User: A lone tryptophan sits among leucines and charged residues in a largely helical site on mL49, a large ribosomal subunit protein from Cypriniformes. What suits a nanobody aimed there?

Target: MNYIVTPPSLPYMIRRSRMHNVPVYSDIKHGNQHSTLLRKVEGDIWALNKDVKEFLLGLLGKEPPTQVNEVTGTIRIKGQFDKELKDWLLKKGF

Starting nanobody: QVQLQESGGGLVQAGGSLRLSCAASGNNVSENTNGWYRQAPGKEREFVAAILSSGSTHYADSVKGRFTISRDNAKNTVYLQMNSLKPEDTAVYYCASYLLTYWGQGTQVTVSS

The two are predicted to dock like this:
Amino acid sequence: MNYIVTPPSLPYMIRRSRMHNVPVYSDIKHGNQHSTLLRKVEGDIWALNKDVKEFLLGLLGKEPPTQVNEVTGTIRIKGQFDKELKDWLLKKGF
Amino acid sequence: QVQLQESGGGLVQAGGSLRLSCAASGNNVSENTNGWYRQAPGKEREFVAAILSSGSTHYADSVKGRFTISRDNAKNTVYLQMNSLKPEDTAVYYCASYLLTYWGQGTQVTVSS
Repeated sequence: MNYIVTPPSLPYMIRRSRMHNVPVYSDIKHGNQHSTLLRKVEGDIWALNKDVKEFLLGLLGKEPPTQVNEVTGTIRIKGQFDKELKDWLLKKGF
Repeated sequence: QVQLQESGGGLVQAGGSLRLSCAASGNNVSENTNGWYRQAPGKEREFVAAILSSGSTHYADSVKGRFTISRDNAKNTVYLQMNSLKPEDTAVYYCASYLLTYWGQGTQVTVSS
């Protein structure tokens, strides 16, 4: 069984937090609007956004809406997918 | 090693109901996303329903209101309750776990008109 033990060669990188965690967080707005944040994205954030939507399409049967902030290196995804995205990034080698 | 075993398929008349089960071993269904997918002859496998680790459920538009995904953490089993079945629901149904890494061998559902 093979898995990636080093970061993959991709057009983007995600830096770990100071606590060595993948920086994926759950967020709630207006008390009922769940979203998932990917933070500390470097490189081609739009390529990451595309890969995230493709992954979630396979998992959920549809692409959730996303918002990309190029200045902060952040992608916000509508819905609660923090565990799934964390696990997905780990499988990719991040 | 994760293993998934589907059961509960069969032949049913249109308008009828079936409950599919997916018994898992080697992981905890409560800690993973679990889903049901189906493949009709000559067609690509398509998404039916998913239950995320959070408990959130998601359905293909074609089955909303008729199918319900659930899980029983004590039995480590995921269910698909299929009501108001239509001939178009005829397919092999597969369960999948751990980000679509593990798949069962499938169970046939046939809905006669």

Reply: Each step tests mutations against the incumbent, the best design so far, with residues numbered sequentially along each chain. All structures and changes in binding are predictions, not measurements.

User: What happens with S to R at position 54 and Y to N at position 98?

Reply: The pair is predicted to improve binding and is carried forward. In CDR2, R54 reaches target Q80 and forms a salt bridge with target D82, while N98 in CDR3 loses most of tyrosine's contact with target K91. Either mutation could be responsible.

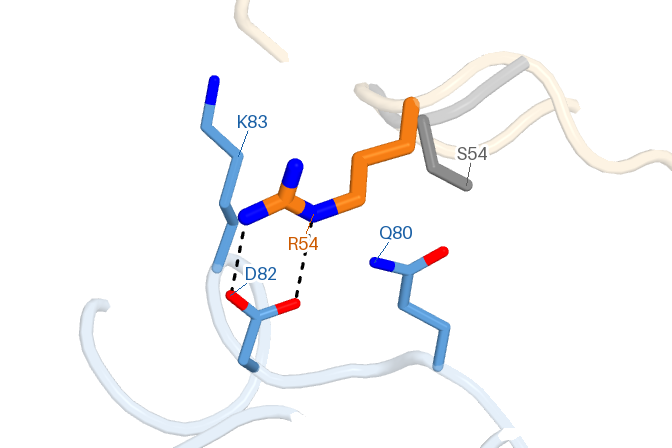
S to R at position 54 near target Q80 and D82, with the old side chain gray, the new orange and target residues blue. The close-ups each come from a single predicted structure, whose polar contacts are dashed; the text goes by what most predictions agree on, which may be fewer bonds.

User: And L to T at position 52 with S to R at position 53?

Reply: This is expected to be a weaker binder. T52 only grazes target L60 and E84, losing leucine's contact with target F81. R53 trades hydrogen bonds to target E84 for a salt bridge with target D87, but sits near the like-charged target K83.

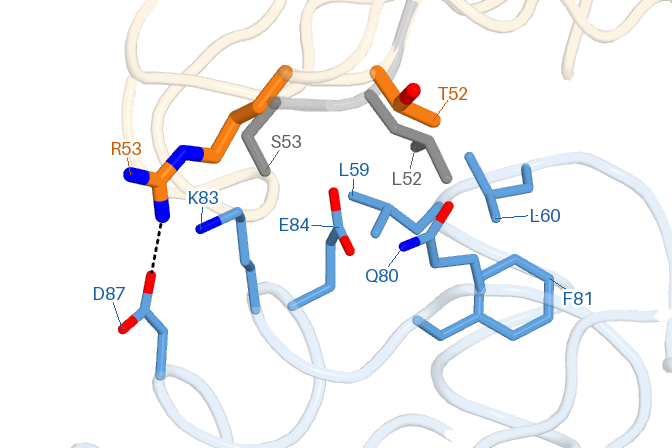
L to T at position 52 and S to R at position 53, near target F81, K83 and E84.

User: What about L to T at position 52, R to S at position 54 and L to R at position 100?

Reply: Together they are predicted to diminish binding sharply. No reliable pose emerges, though both leucines previously met hydrophobic target residues: L60 and F81 from position 52, L59 from position 100.

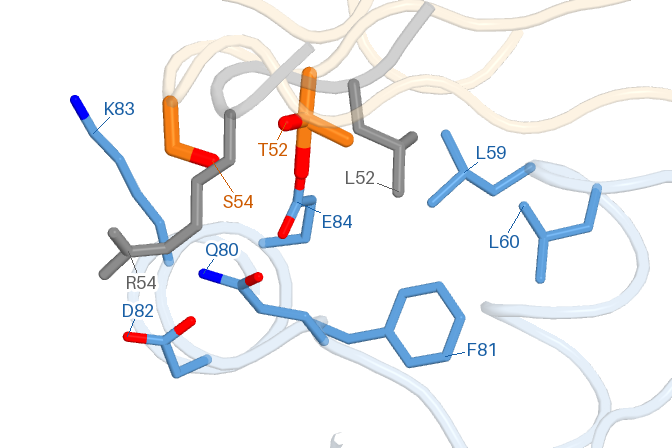
L to T at position 52 and R to S at position 54, near target L60, F81 and D82.

User: L to P at position 52 with L to R at position 99?

Reply: A far weaker binder is expected, its placement uncertain. Proline may distort CDR2, and arginine may fit poorly where leucine lay against target F55, L59 and W88.

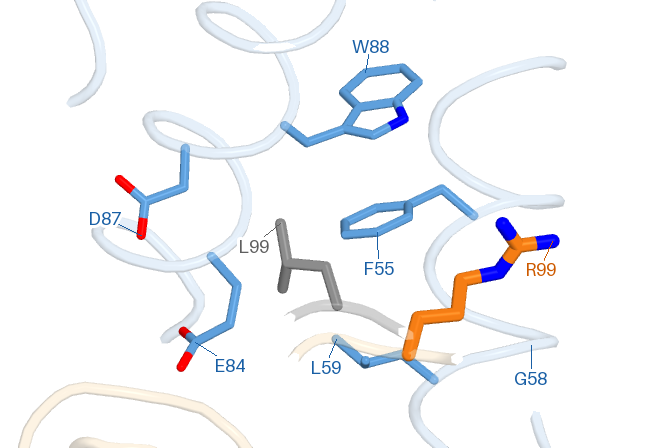
L to R at position 99, overlaid on the incumbent's pose near target F55 and W88.

User: How about L to F at position 52, R to K at position 54 and H to R at position 58?

Reply: This step is predicted to impair binding severely. The replaced residues met target L60 and the stretch around target F81, but without a dependable structure the cause stays unclear.

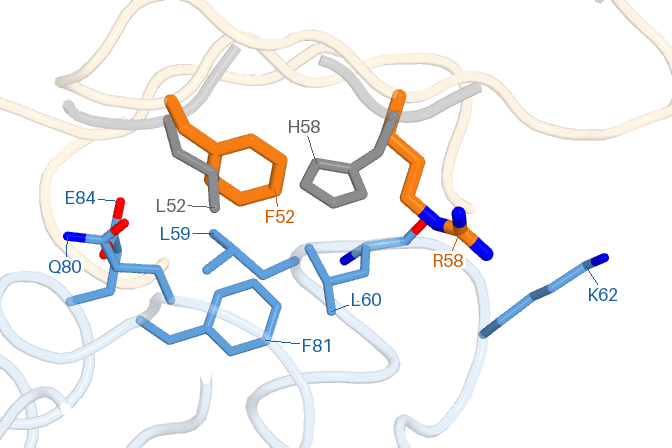
L to F at position 52 and H to R at position 58, near target L60 and F81.

User: R to M at position 54 alone?

Reply: That is predicted to diminish binding. Uncharged methionine loses the salt bridge to target D82 and only brushes target Q80.

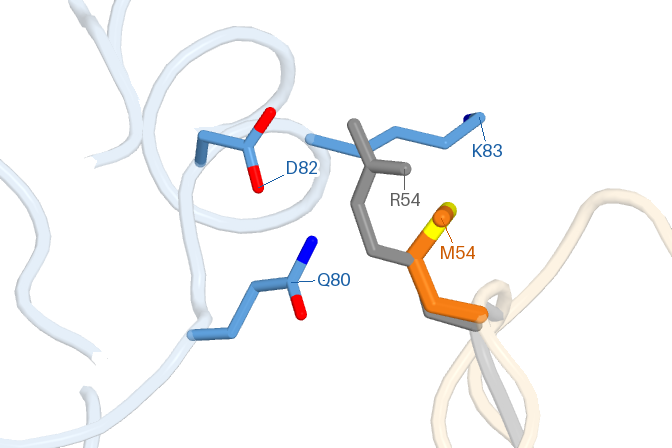
R to M at position 54, near target Q80 and D82.

User: L to D at position 52 with N to A at position 98?

Reply: The variant is expected to be a much weaker binder. Its pose is unresolved, but aspartate would plausibly clash chemically with the target's oily L60 and acidic E84.

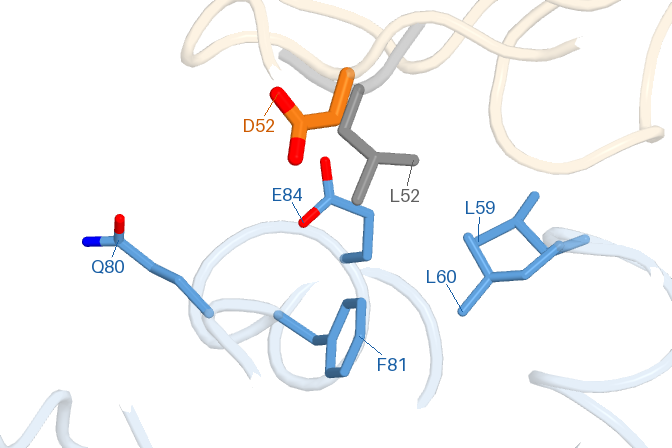
L to D at position 52, overlaid on the incumbent's pose near target L60 and E84.

User: What does L to I at position 99 do?

Reply: It is predicted to boost binding, giving a new incumbent. Isoleucine keeps target F55, E84, D87 and W88 as neighbors and exchanges target L59 for K91. Its branching, closer to the backbone, may fit this surface better.

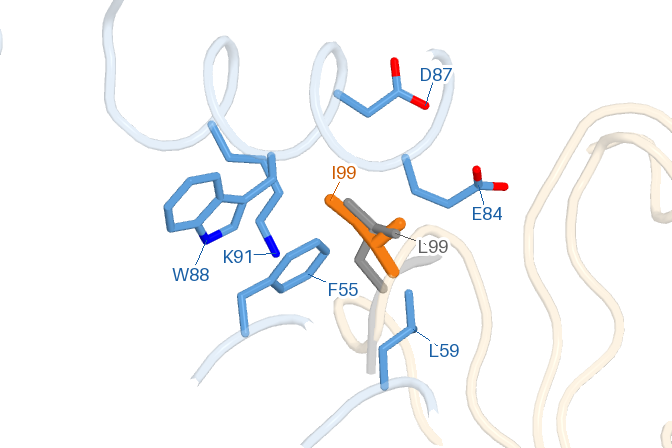
L to I at position 99, near target F55, W88 and K91.

User: Then I to L at position 99 with L to G at position 100?

Reply: These are predicted to impair binding greatly. Besides undoing the previous gain, they remove the side chain covering target L59. A new salt bridge between binder D61 and target K62 apparently cannot compensate.

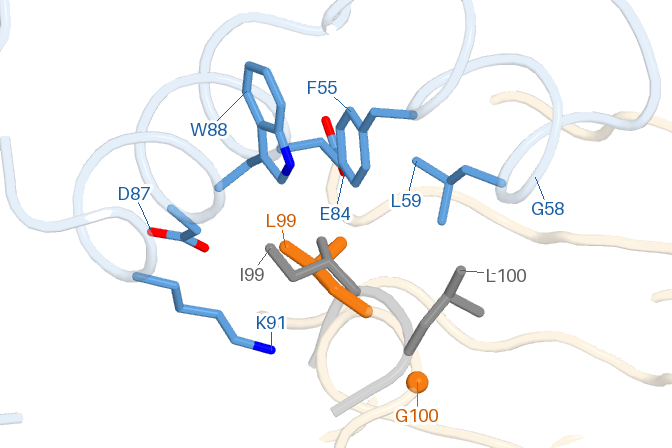
I to L at position 99 and L to G at position 100, near target F55 and L59.

User: T to Y at position 33, L to F at position 52 and I to N at position 99?

Reply: The result is expected to be a stronger binder and becomes the incumbent. In CDR1, Y33 hydrogen-bonds to the backbone of target L59, replacing threonine's bond to target E84. F52 adds target L59 to leucine's contacts. N99 gives up target D87, W88 and K91 but hydrogen-bonds to the backbone of target E84. No single mutation can be credited.

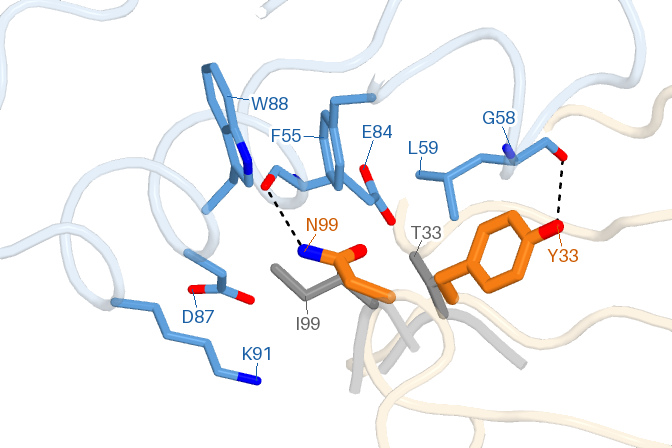
I to N at position 99 and T to Y at position 33, near target F55, L59 and E84.

User: N to K at position 32, Y to G at position 33 and F to T at position 52?

Reply: They are predicted to diminish binding greatly. K32 gains a salt bridge with target D87, but losing both rings from target L59, and tyrosine's hydrogen bond, probably costs more.

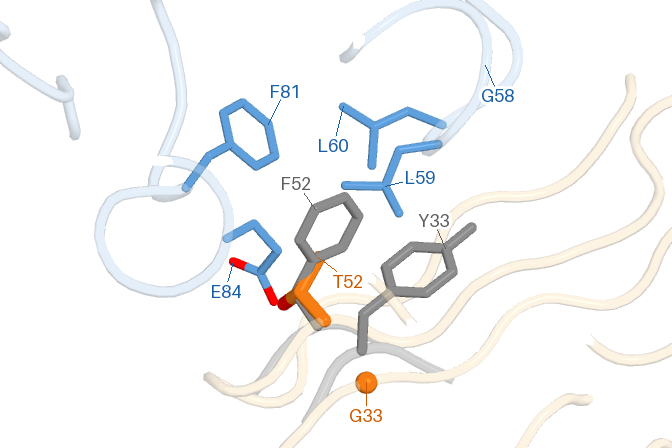
F to T at position 52 and Y to G at position 33, near target L59 and F81.

User: R to T at position 54 with H to F at position 58?

Reply: A much weaker binder is expected. R54 had paired with target D82 and H58 had rested against target L60; with no trustworthy pose, contacts cannot explain the drop.

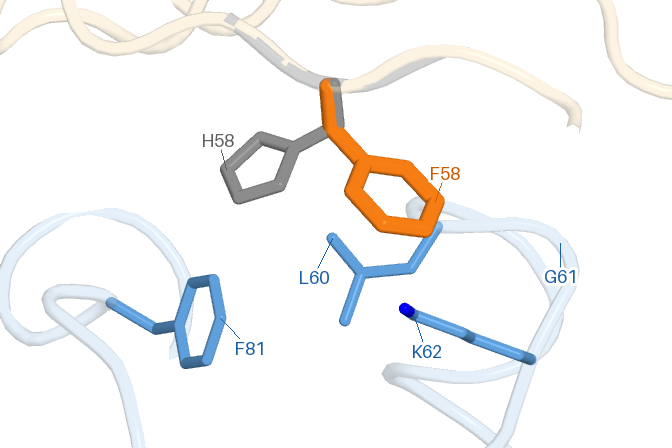
H to F at position 58, overlaid on the incumbent's pose near target L60.

User: Just F to Y at position 52?

Reply: That one hydroxyl is predicted to impair binding severely, leaving the pose uncertain. Phenylalanine sits among target L59, L60, F81 and E84, where a hydroxyl may lack room or a bonding partner.

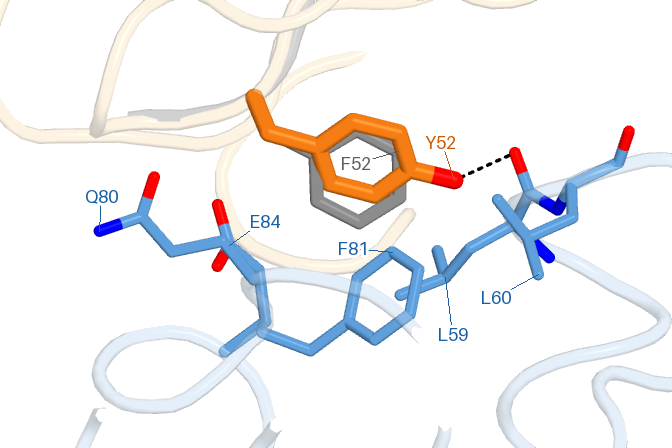
F to Y at position 52, near target L59, L60 and F81.

User: And R to S at position 54 by itself?

Reply: Predicted binding is about unchanged, so the incumbent stays. Serine keeps contact with target Q80 without bridging to target D82, suggesting that the salt bridge is dispensable here.

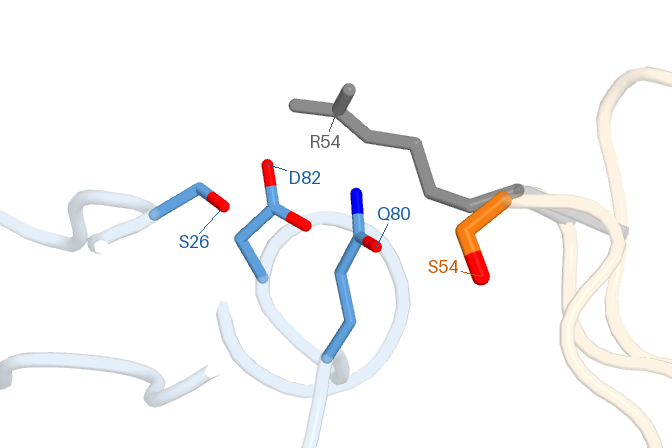
R to S at position 54, near target Q80 and D82.

User: Y to N at position 33, S to T at position 53 and T to D at position 101?

Reply: This is expected to be a far weaker binder. T53 preserves serine's contacts and D101 gains a salt bridge with target K91, so suspicion falls on N33, which loses tyrosine's hold on target L59.

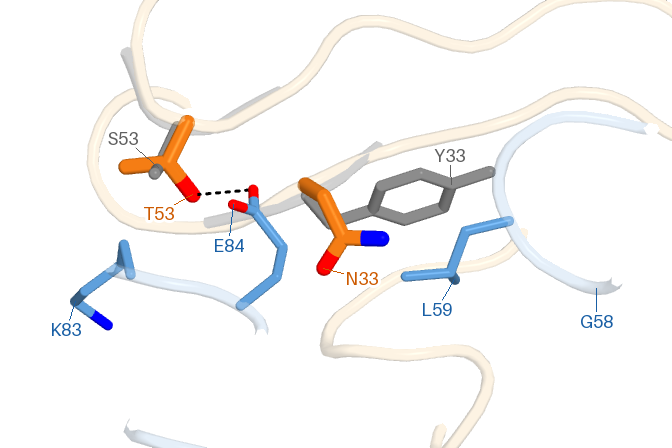
S to T at position 53 and Y to N at position 33, near target L59 and E84.

User: S to W at position 53?

Reply: Binding is predicted to stay much the same, and serine is retained. Tryptophan loses the side-chain hydrogen bond to target E84 but keeps the backbone one and still lies against target K83.

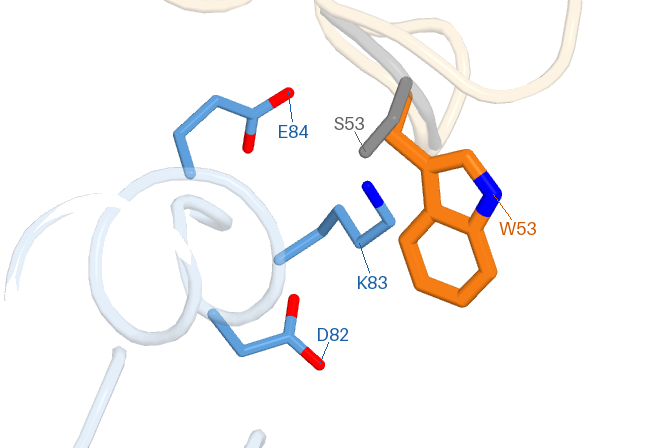
S to W at position 53, near target K83 and E84.

User: Which design comes out best, and what does this target want?

Reply: The best carries Y33, F52, R54, N98 and N99, and is expected to be a far stronger binder than the start.

Its sequence: QVQLQESGGGLVQAGGSLRLSCAASGNNVSENYNGWYRQAPGKEREFVAAIFSRGSTHYADSVKGRFTISRDNAKNTVYLQMNSLKPEDTAVYYCASNNLTYWGQGTQVTVSS

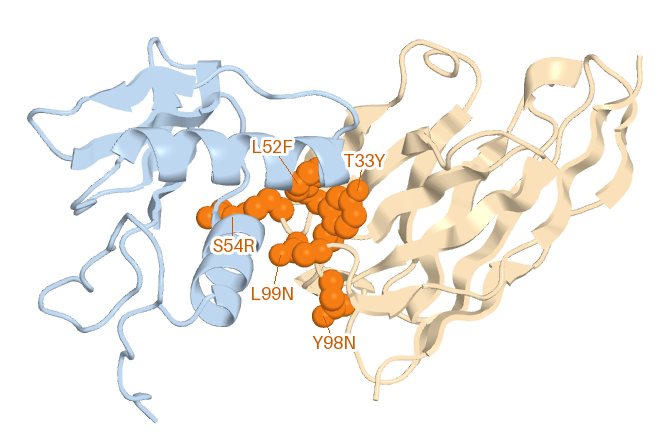
The final complex, target pale blue and binder pale orange, with side chains that differ from the start as orange spheres.

The predictions favor covering the target's hydrophobic L59, L60 and F81 with binder Y33, F52 and L100, supported by F47 and H58. They also favor hydrogen bonds to the target backbone from Y33, Y37 and N99, and to target E84 from position 53.

Binder position 52 appears to need a nonpolar side chain, leucine or phenylalanine. Position 99 prefers isoleucine to leucine and accepts asparagine alongside Y33 and F52. Position 53 tolerates serine or tryptophan, and position 54 arginine or serine, both of which keep the contact with target Q80 that methionine loosens.

The predictions disfavor polar residues at position 52 and combinations that shrink position 33 or 100, even when these add salt bridges elsewhere.